The target is the molybdopterin synthase catalytic subunit from Sulfurihydrogenibium.

Target sequence: MIPQVYIGENWFSLDEVFNSYKNPLCGGVDIFIGVARSAPEDGDVEELHYEAYVSMAEKVINEIIQEAKEKFNIHHCVVHHRTGVVPVGVPSFLVVVWAGHRQEAFTGCRYVVDNVKARAPIWKKEVFKSGKSQWKES

Starting minibinder sequence: MKVKELAKENGLDPDNFTLFVKQWEDENGEVNFIAALKSDGKIIAFLEKDFGIKLNEELKGMSKEEKVKVLAKKLGIKESEIVFTKSKI

Predicted structure:
Amino acid sequence: MIPQVYIGENWFSLDEVFNSYKNPLCGGVDIFIGVARSAPEDGDVEELHYEAYVSMAEKVINEIIQEAKEKFNIHHCVVHHRTGVVPVGVPSFLVVVWAGHRQEAFTGCRYVVDNVKARAPIWKKEVFKSGKSQWKES
Amino acid sequence: MKVKELAKENGLDPDNFTLFVKQWEDENGEVNFIAALKSDGKIIAFLEKDFGIKLNEELKGMSKEEKVKVLAKKLGIKESEIVFTKSKI
């Protein structure tokens, strides 16, 4: 069973998540995937370490999903976030939004992504190839 | 100090803390906080829930730097032990 909101070390396949909700009224699905990256402006990041207050993160994310349903008329939303060690190139954050049409899917997805990053009690530590680390300010 | 005693009661290192603070400004311009105290990889307390510290009242009008100093002093931890992140929607 694919949870709608999941904060943990597990990762579900995109096919399983996409197929977790079907509605003939939904003609638009938008997907955002956050991936651990190492670009010149980020330095020599090797991996990310995510810490989360899981029960509060779930509460906050559920509130955000409800807000998106009311504001943008989306039908369903899945939000998953990985915790623990995430190497560069590995996905850590997933938002999937089902809506009647693409406009609602786009706006709903953007809203959920931005608000989860801003409000959920999930913190990211960058660990560099040098062995140094730092907590990332968003 | 109350924070060190809480760590000891949970069998954790009373001198190894990280305070995680997230600040965000909502669409109405209201500032919101969530703050969790962690020791030895385990969250041991939340400032509002467990200590009654109302961050939006106690930190009102302060710069980020001032907020970190006040929290460090209030909890008896180093400023370097505070992870303070903020964002605007």

None of these binders was made or assayed, and all structures and effects on binding are computed predictions.

The Lys22Gln mutant is expected to be a far weaker binder than the starting design. Lys22, on the binder's first strand, hydrogen-bonds to the backbone of target Lys117, Ala120 and Ile122 and lies against Ala120 and Trp123. With glutamine, no reliable binding pose emerges. A shorter, neutral side chain probably cannot replace an ammonium group among the carbonyls at the end of a target helix.

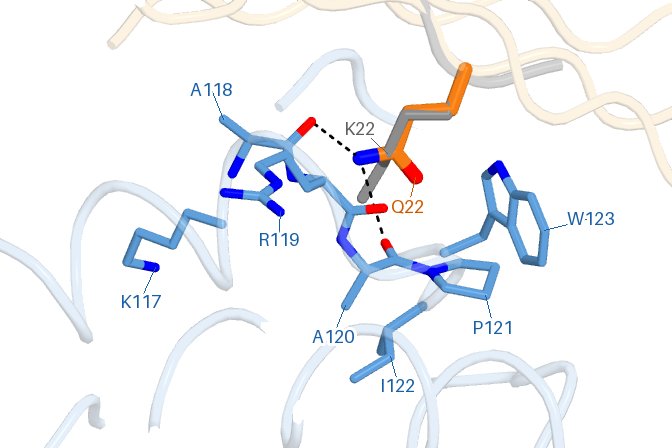
Lys22Gln, with the old side chain in gray, the new one in orange and target residues, including Lys117, Ala120 and Ile122, in blue. Dashes in these pictures mark polar contacts in a single prediction; the text goes by what most predictions agree on, which may be fewer bonds.

Val83Leu leaves the modelled interface essentially unchanged, and the starting design remains the running best. On the binder's fourth strand, both valine and leucine rest against target Trp135, so the extra carbon appears to add little.

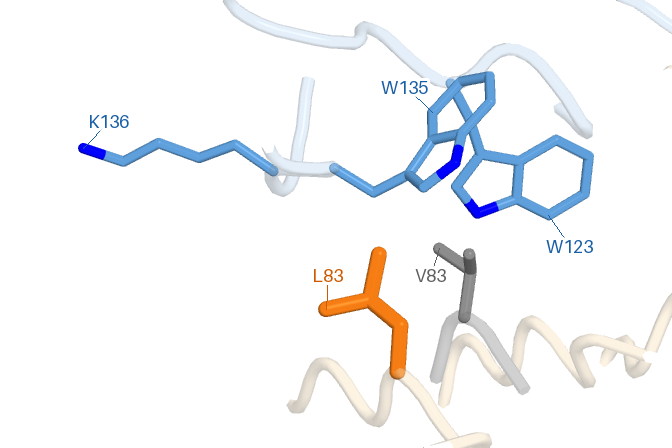
Val83Leu beside target Trp123, Trp135 and Lys136.

With Phe20Met, predicted binding stays about the same, and the substitution is not kept. Methionine on the first strand meets target Trp123 and Trp135 as phenylalanine does, suggesting that a long, flexible nonpolar side chain can stand in for the ring.

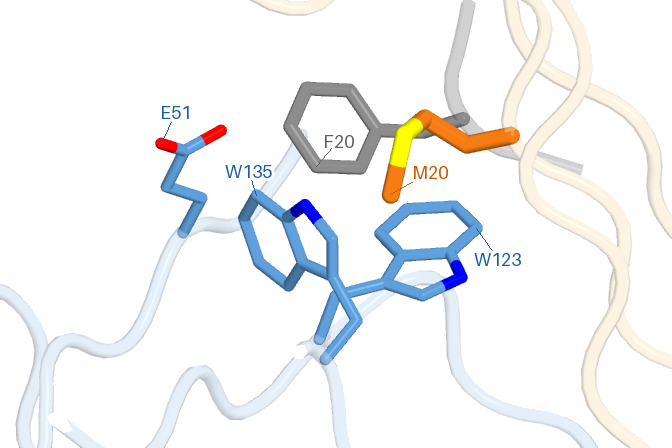
Phe20Met with target Glu51, Trp123 and Trp135.

The modelled interface deteriorates sharply with Val83Glu. Whereas valine sits against target Trp135, the glutamate mutant cannot be placed on the target with confidence. Since leucine is tolerated, the likely problem is the cost of putting a carboxylate into a nonpolar contact.

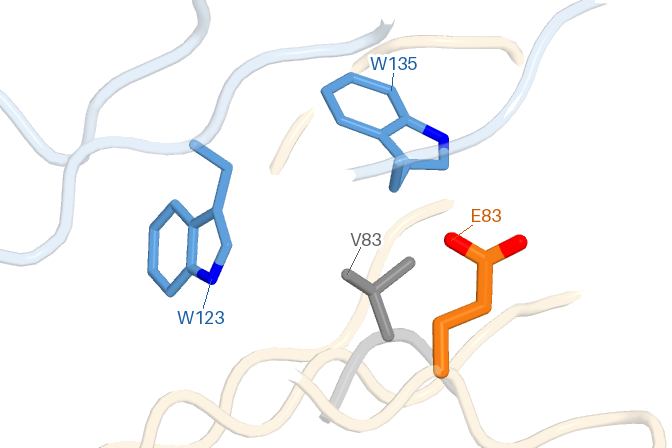
Val83Glu near target Trp123 and Trp135.

Lys22Val is expected to give a much weaker binder. Valine has no side-chain donor for the hydrogen bonds that lysine makes to the target backbone, and the binding mode becomes uncertain. Together with the glutamine result, this points to a need for lysine's reach and positive charge.

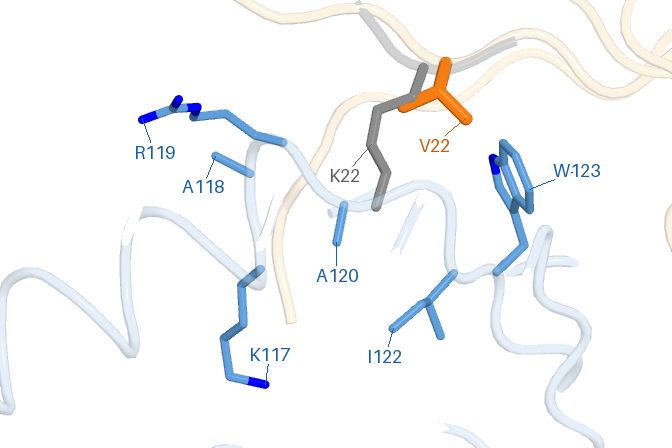
Lys22Val laid onto the earlier design's pose, with target Lys117, Ala120, Ile122 and Trp123.

For Val21Ser, the modelled interface deteriorates severely. Val21, on the binder's first strand, only grazes target Trp123, yet the mutant has no well-defined pose. Direct contacts do not explain this. Valine favors strands, and a small polar replacement may unsettle the segment carrying binder Phe20 and Lys22.

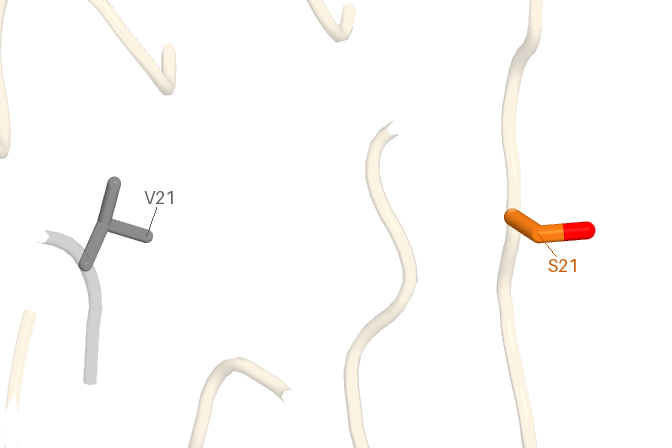
Val21Ser laid onto the earlier design's pose, with no target residue near enough to draw.

The Phe84Lys mutant is expected to be a far weaker binder. Phe84, on the fourth strand, makes only marginal contact with target Glu137, too little to explain why lysine leaves the complex without a convincing arrangement. The ring may instead support the binder's own fold.

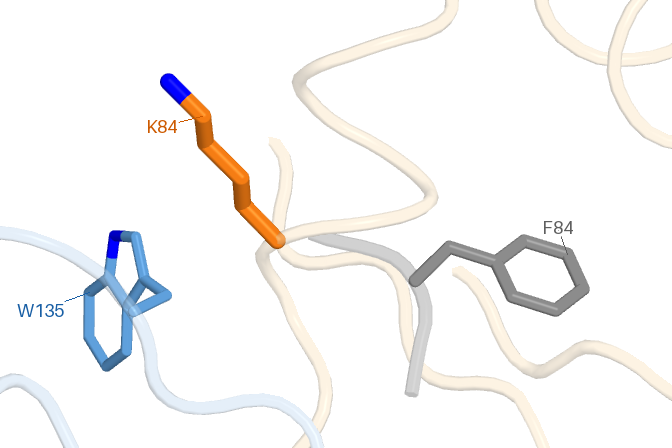
Phe84Lys superposed on the earlier design's pose, with target Trp135.

Phe20Val causes a large deterioration of the modelled interface. Phenylalanine spans target Trp123 and Trp135, but no dependable pose is found with valine. Given that methionine is tolerated, nonpolar character alone seems insufficient, and the side chain probably must be long enough to reach the tryptophans.

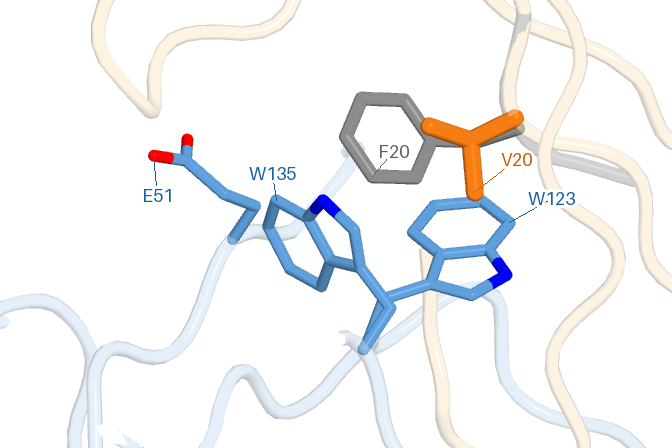
Phe20Val laid onto the earlier design's pose, with target Glu51, Trp123 and Trp135.

Lys64Ala makes no appreciable difference to predicted binding and is not carried forward. Lys64, on the binder's fourth helix, forms a salt bridge with target Glu137, whereas alanine has no lasting contact. Elsewhere, binder Phe20 meets target Glu51, binder Ala36 meets target Tyr53, and binder Thr85 hydrogen-bonds to target Trp123. Either the bridge is worth little or these gains offset its loss.

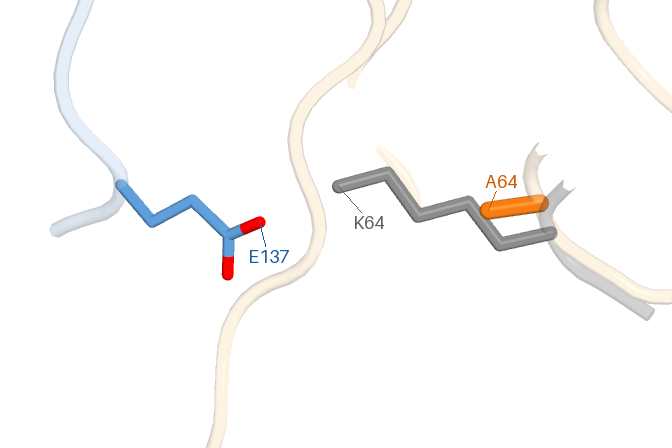
Lys64Ala with target Glu137.

The Ile43Phe mutant is expected to be a far stronger binder and becomes the running best. On the third strand, isoleucine touches only target Tyr53, while phenylalanine also reaches Glu51, Ala52 and Trp123. Binder Lys86 gains a backbone hydrogen bond to target Glu137 as well. The broad, flat ring plausibly fills space near the target's aromatic side chains that isoleucine leaves open.

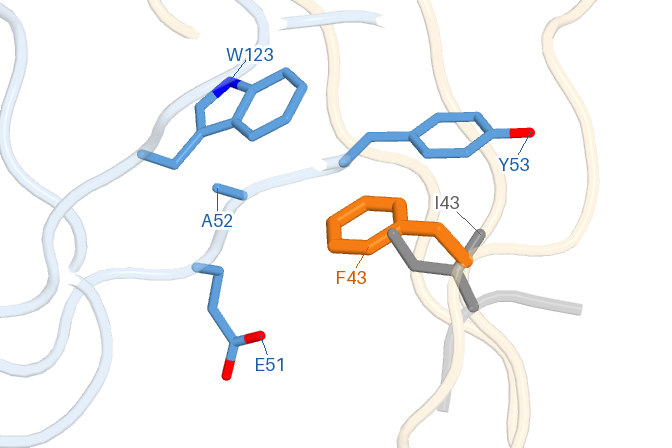
Ile43Phe among target Glu51, Ala52, Tyr53 and Trp123.

With Thr85Val, the modelled interface improves, and the running best is now Ile43Phe+Thr85Val. This fourth-strand side chain shifts its contact from target Glu137 to Trp135. Exchanging a hydroxyl for a methyl preserves the branched shape and probably suits the indole surface better. Binder Phe20 and Ala36 gain contacts with target Glu51 and Tyr53, respectively, while target Glu137 loses its salt bridge to binder Lys64 and its hydrogen bond to binder Lys86.

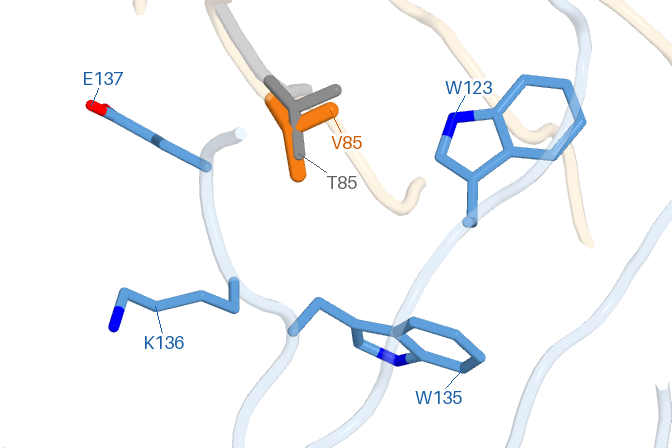
Thr85Val with target Trp123, Trp135, Lys136 and Glu137.

Phe43Val is expected to make a much weaker binder than the running best. Valine retains target Tyr53 but gives up Glu51, Ala52 and Trp123. Binder Ile34 also parts from target Trp123, and binder Ala36 from target Tyr53. As with isoleucine, a branched aliphatic group seems unable to cover this patch.

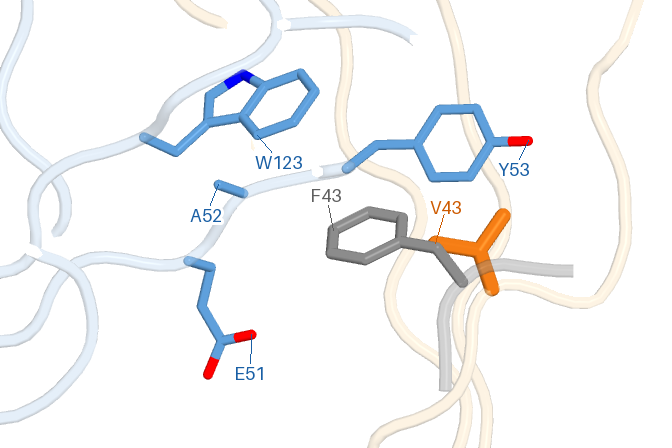
Phe43Val beside target Glu51, Ala52, Tyr53 and Trp123.

The modelled interface deteriorates with Ile89His. In the running best, the binder's C-terminal isoleucine leans on Asn115 and Ala118 of a target helix. Histidine holds no persistent contact, and a new one between binder Val85 and target Lys136 does not compensate. The more polar imidazole may be a poorer match for this helical surface.

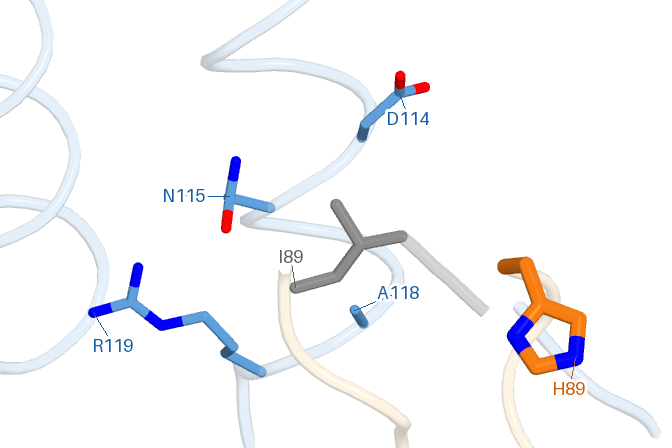
Ile89His with target Asp114, Asn115, Ala118 and Arg119.

Val83Ile is predicted to bind about as well as the running best, so valine stays. Isoleucine keeps the contact with target Trp135, as leucine does in the starting background. The position appears to accept aliphatic side chains of this size with little regard to their branching.

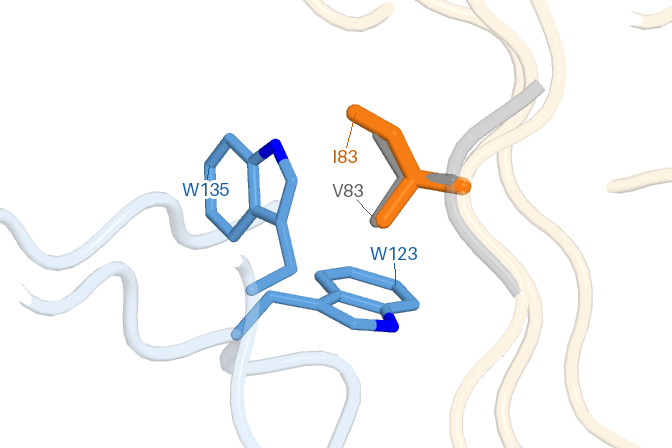
Val83Ile next to target Trp123 and Trp135.

The Phe20Trp mutant is expected to be a stronger binder, making Phe20Trp+Ile43Phe+Thr85Val the running best. Tryptophan has the same target partners as phenylalanine, namely Glu51, Trp123 and Trp135, and its larger ring may cover them more fully. Changes elsewhere could also contribute. Binder Lys64 regains its salt bridge with target Glu137, and the backbones of binder Lys86 and target Ser138 form a hydrogen bond, although binder Ile34 loses touch with target Trp123.

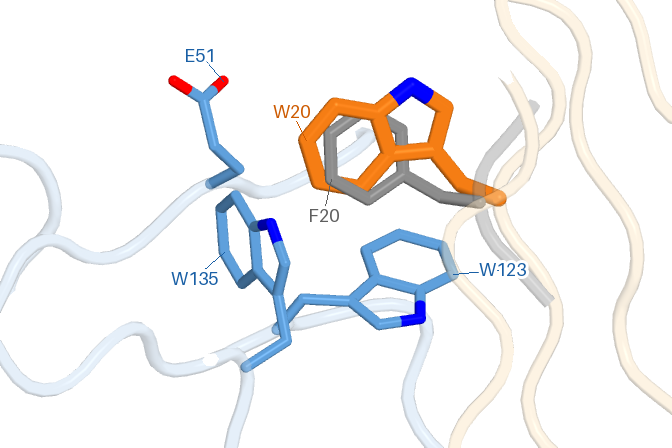
Phe20Trp among target Glu51, Trp123 and Trp135.

With Lys49Leu, the modelled interface deteriorates greatly. Lys49, on the binder's second helix, lies against target Met56 and close to the like charge of target Lys59. Leucine removes that potential repulsion but keeps no stable contact with the target. Binder Lys22 also loses its packing against target Trp123, the salt bridge from binder Lys64 breaks, and binder Val85 trades target Glu137 for Lys136. These scattered changes suggest a shift in the binder's seating that outweighs any electrostatic relief.

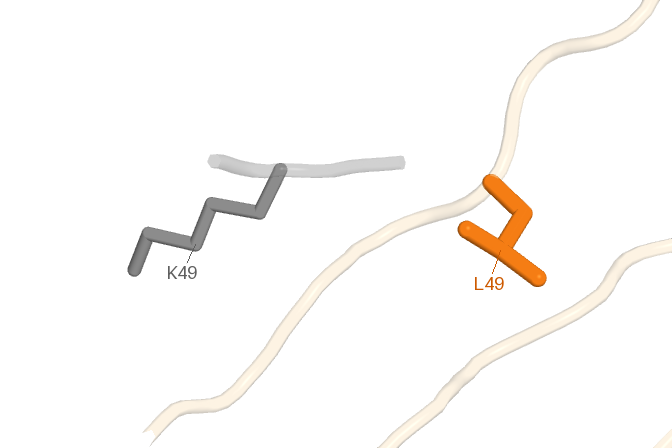
Lys49Leu, with the old binder laid onto the new pose and no target residue near enough to draw.

Val85Phe is expected to yield a far weaker binder. In the running best, valine touches target Trp123, Trp135 and Glu137, and phenylalanine adds Lys136. Binder Lys22 and Phe43 also gain contacts with target Ala120 and Glu51, respectively. However, the backbone hydrogen bond from binder Val21 to target Trp123 disappears, as do the contacts of binder Trp20 with target Glu51 and binder Ala36 with target Tyr53. The bulky ring probably displaces its neighbors at the center of the interface.

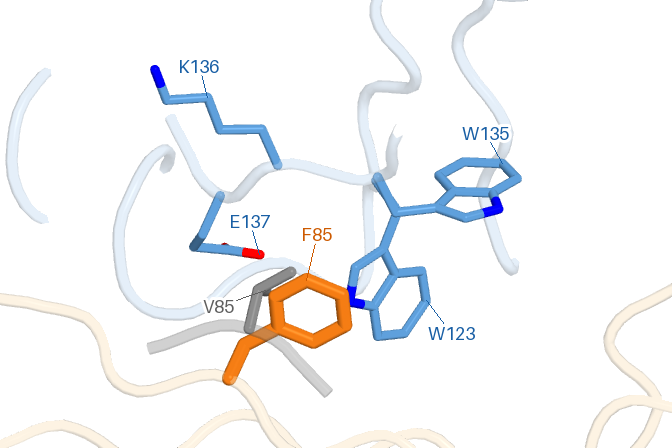
Val85Phe beside target Trp123, Trp135, Lys136 and Glu137.

The modelled interface deteriorates with Val85Leu, though less than with phenylalanine. Leucine likewise adds target Lys136 to valine's partners, and binder Val21 again loses its hydrogen bond to target Trp123. The backbone bond between binder Lys86 and target Ser138 also goes, while binder Lys49 moves away from target Lys59. The trend suggests that there is room for valine and little more.

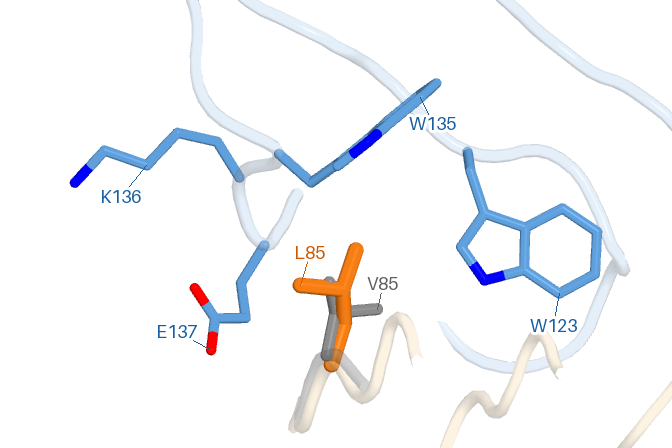
Val85Leu near target Trp123, Trp135, Lys136 and Glu137.

The Phe43Asp mutant is expected to be a much weaker binder. The ring in the running best covers target Ala52, Tyr53 and Trp123, of which aspartate keeps only Tyr53. Binder Phe46 also separates from target Pro121, and binder Ile89 from target Asn115. Small size probably hurts here as it does with valine, and a negative charge near target Glu51 may add to the cost.

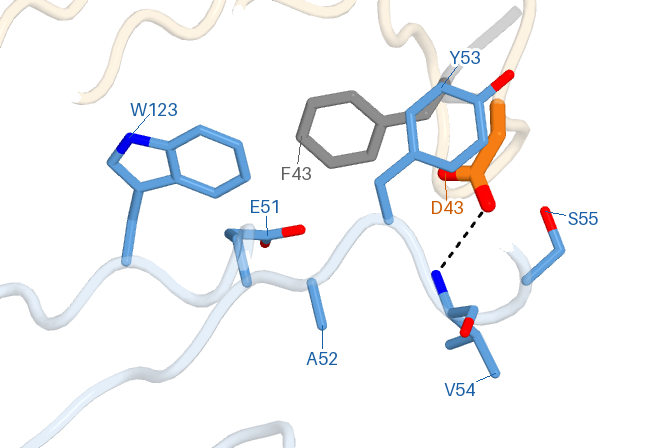
Phe43Asp with target residues including Glu51, Ala52, Tyr53 and Trp123.

The best design of the series is Phe20Trp+Ile43Phe+Thr85Val, which has a confidently modelled interface and is expected to be a far stronger binder than the starting design.

Final sequence: MKVKELAKENGLDPDNFTLWVKQWEDENGEVNFIAALKSDGKFIAFLEKDFGIKLNEELKGMSKEEKVKVLAKKLGIKESEIVFVKSKI

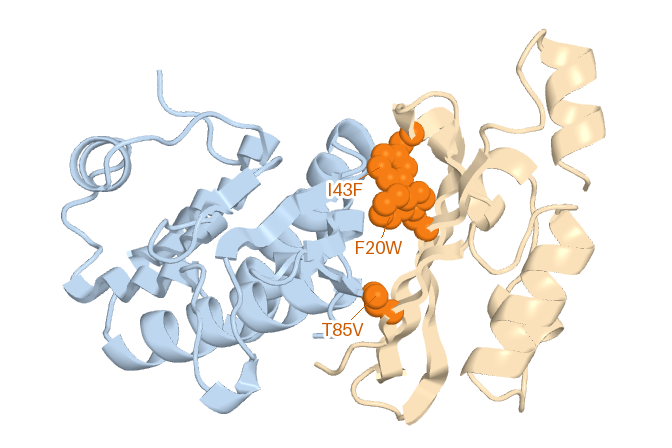
The whole final complex, with the target in pale blue, the binder in pale orange and the side chains of Phe20Trp+Ile43Phe+Thr85Val as orange spheres.

The predictions favor a binder that covers target Tyr53, Trp123 and Trp135 with nonpolar side chains of well-matched size. At binder position 43, phenylalanine does far better than isoleucine, valine or aspartate. Position 20 favors tryptophan, with phenylalanine and methionine serviceable and valine apparently too short. Position 85 favors valine over polar threonine and over bulkier leucine or phenylalanine, while position 83 accepts valine, leucine or isoleucine but not glutamate.

Around this patch, the predictions favor keeping binder Lys22 for its hydrogen bonds to the target backbone, Ile89 against the target helix, and Lys49 against target Met56 despite the nearby positive charge. The salt bridge from binder Lys64 appears dispensable. Polar or charged replacements of binder Val21 and Phe84 are best avoided, even though these side chains scarcely meet the target.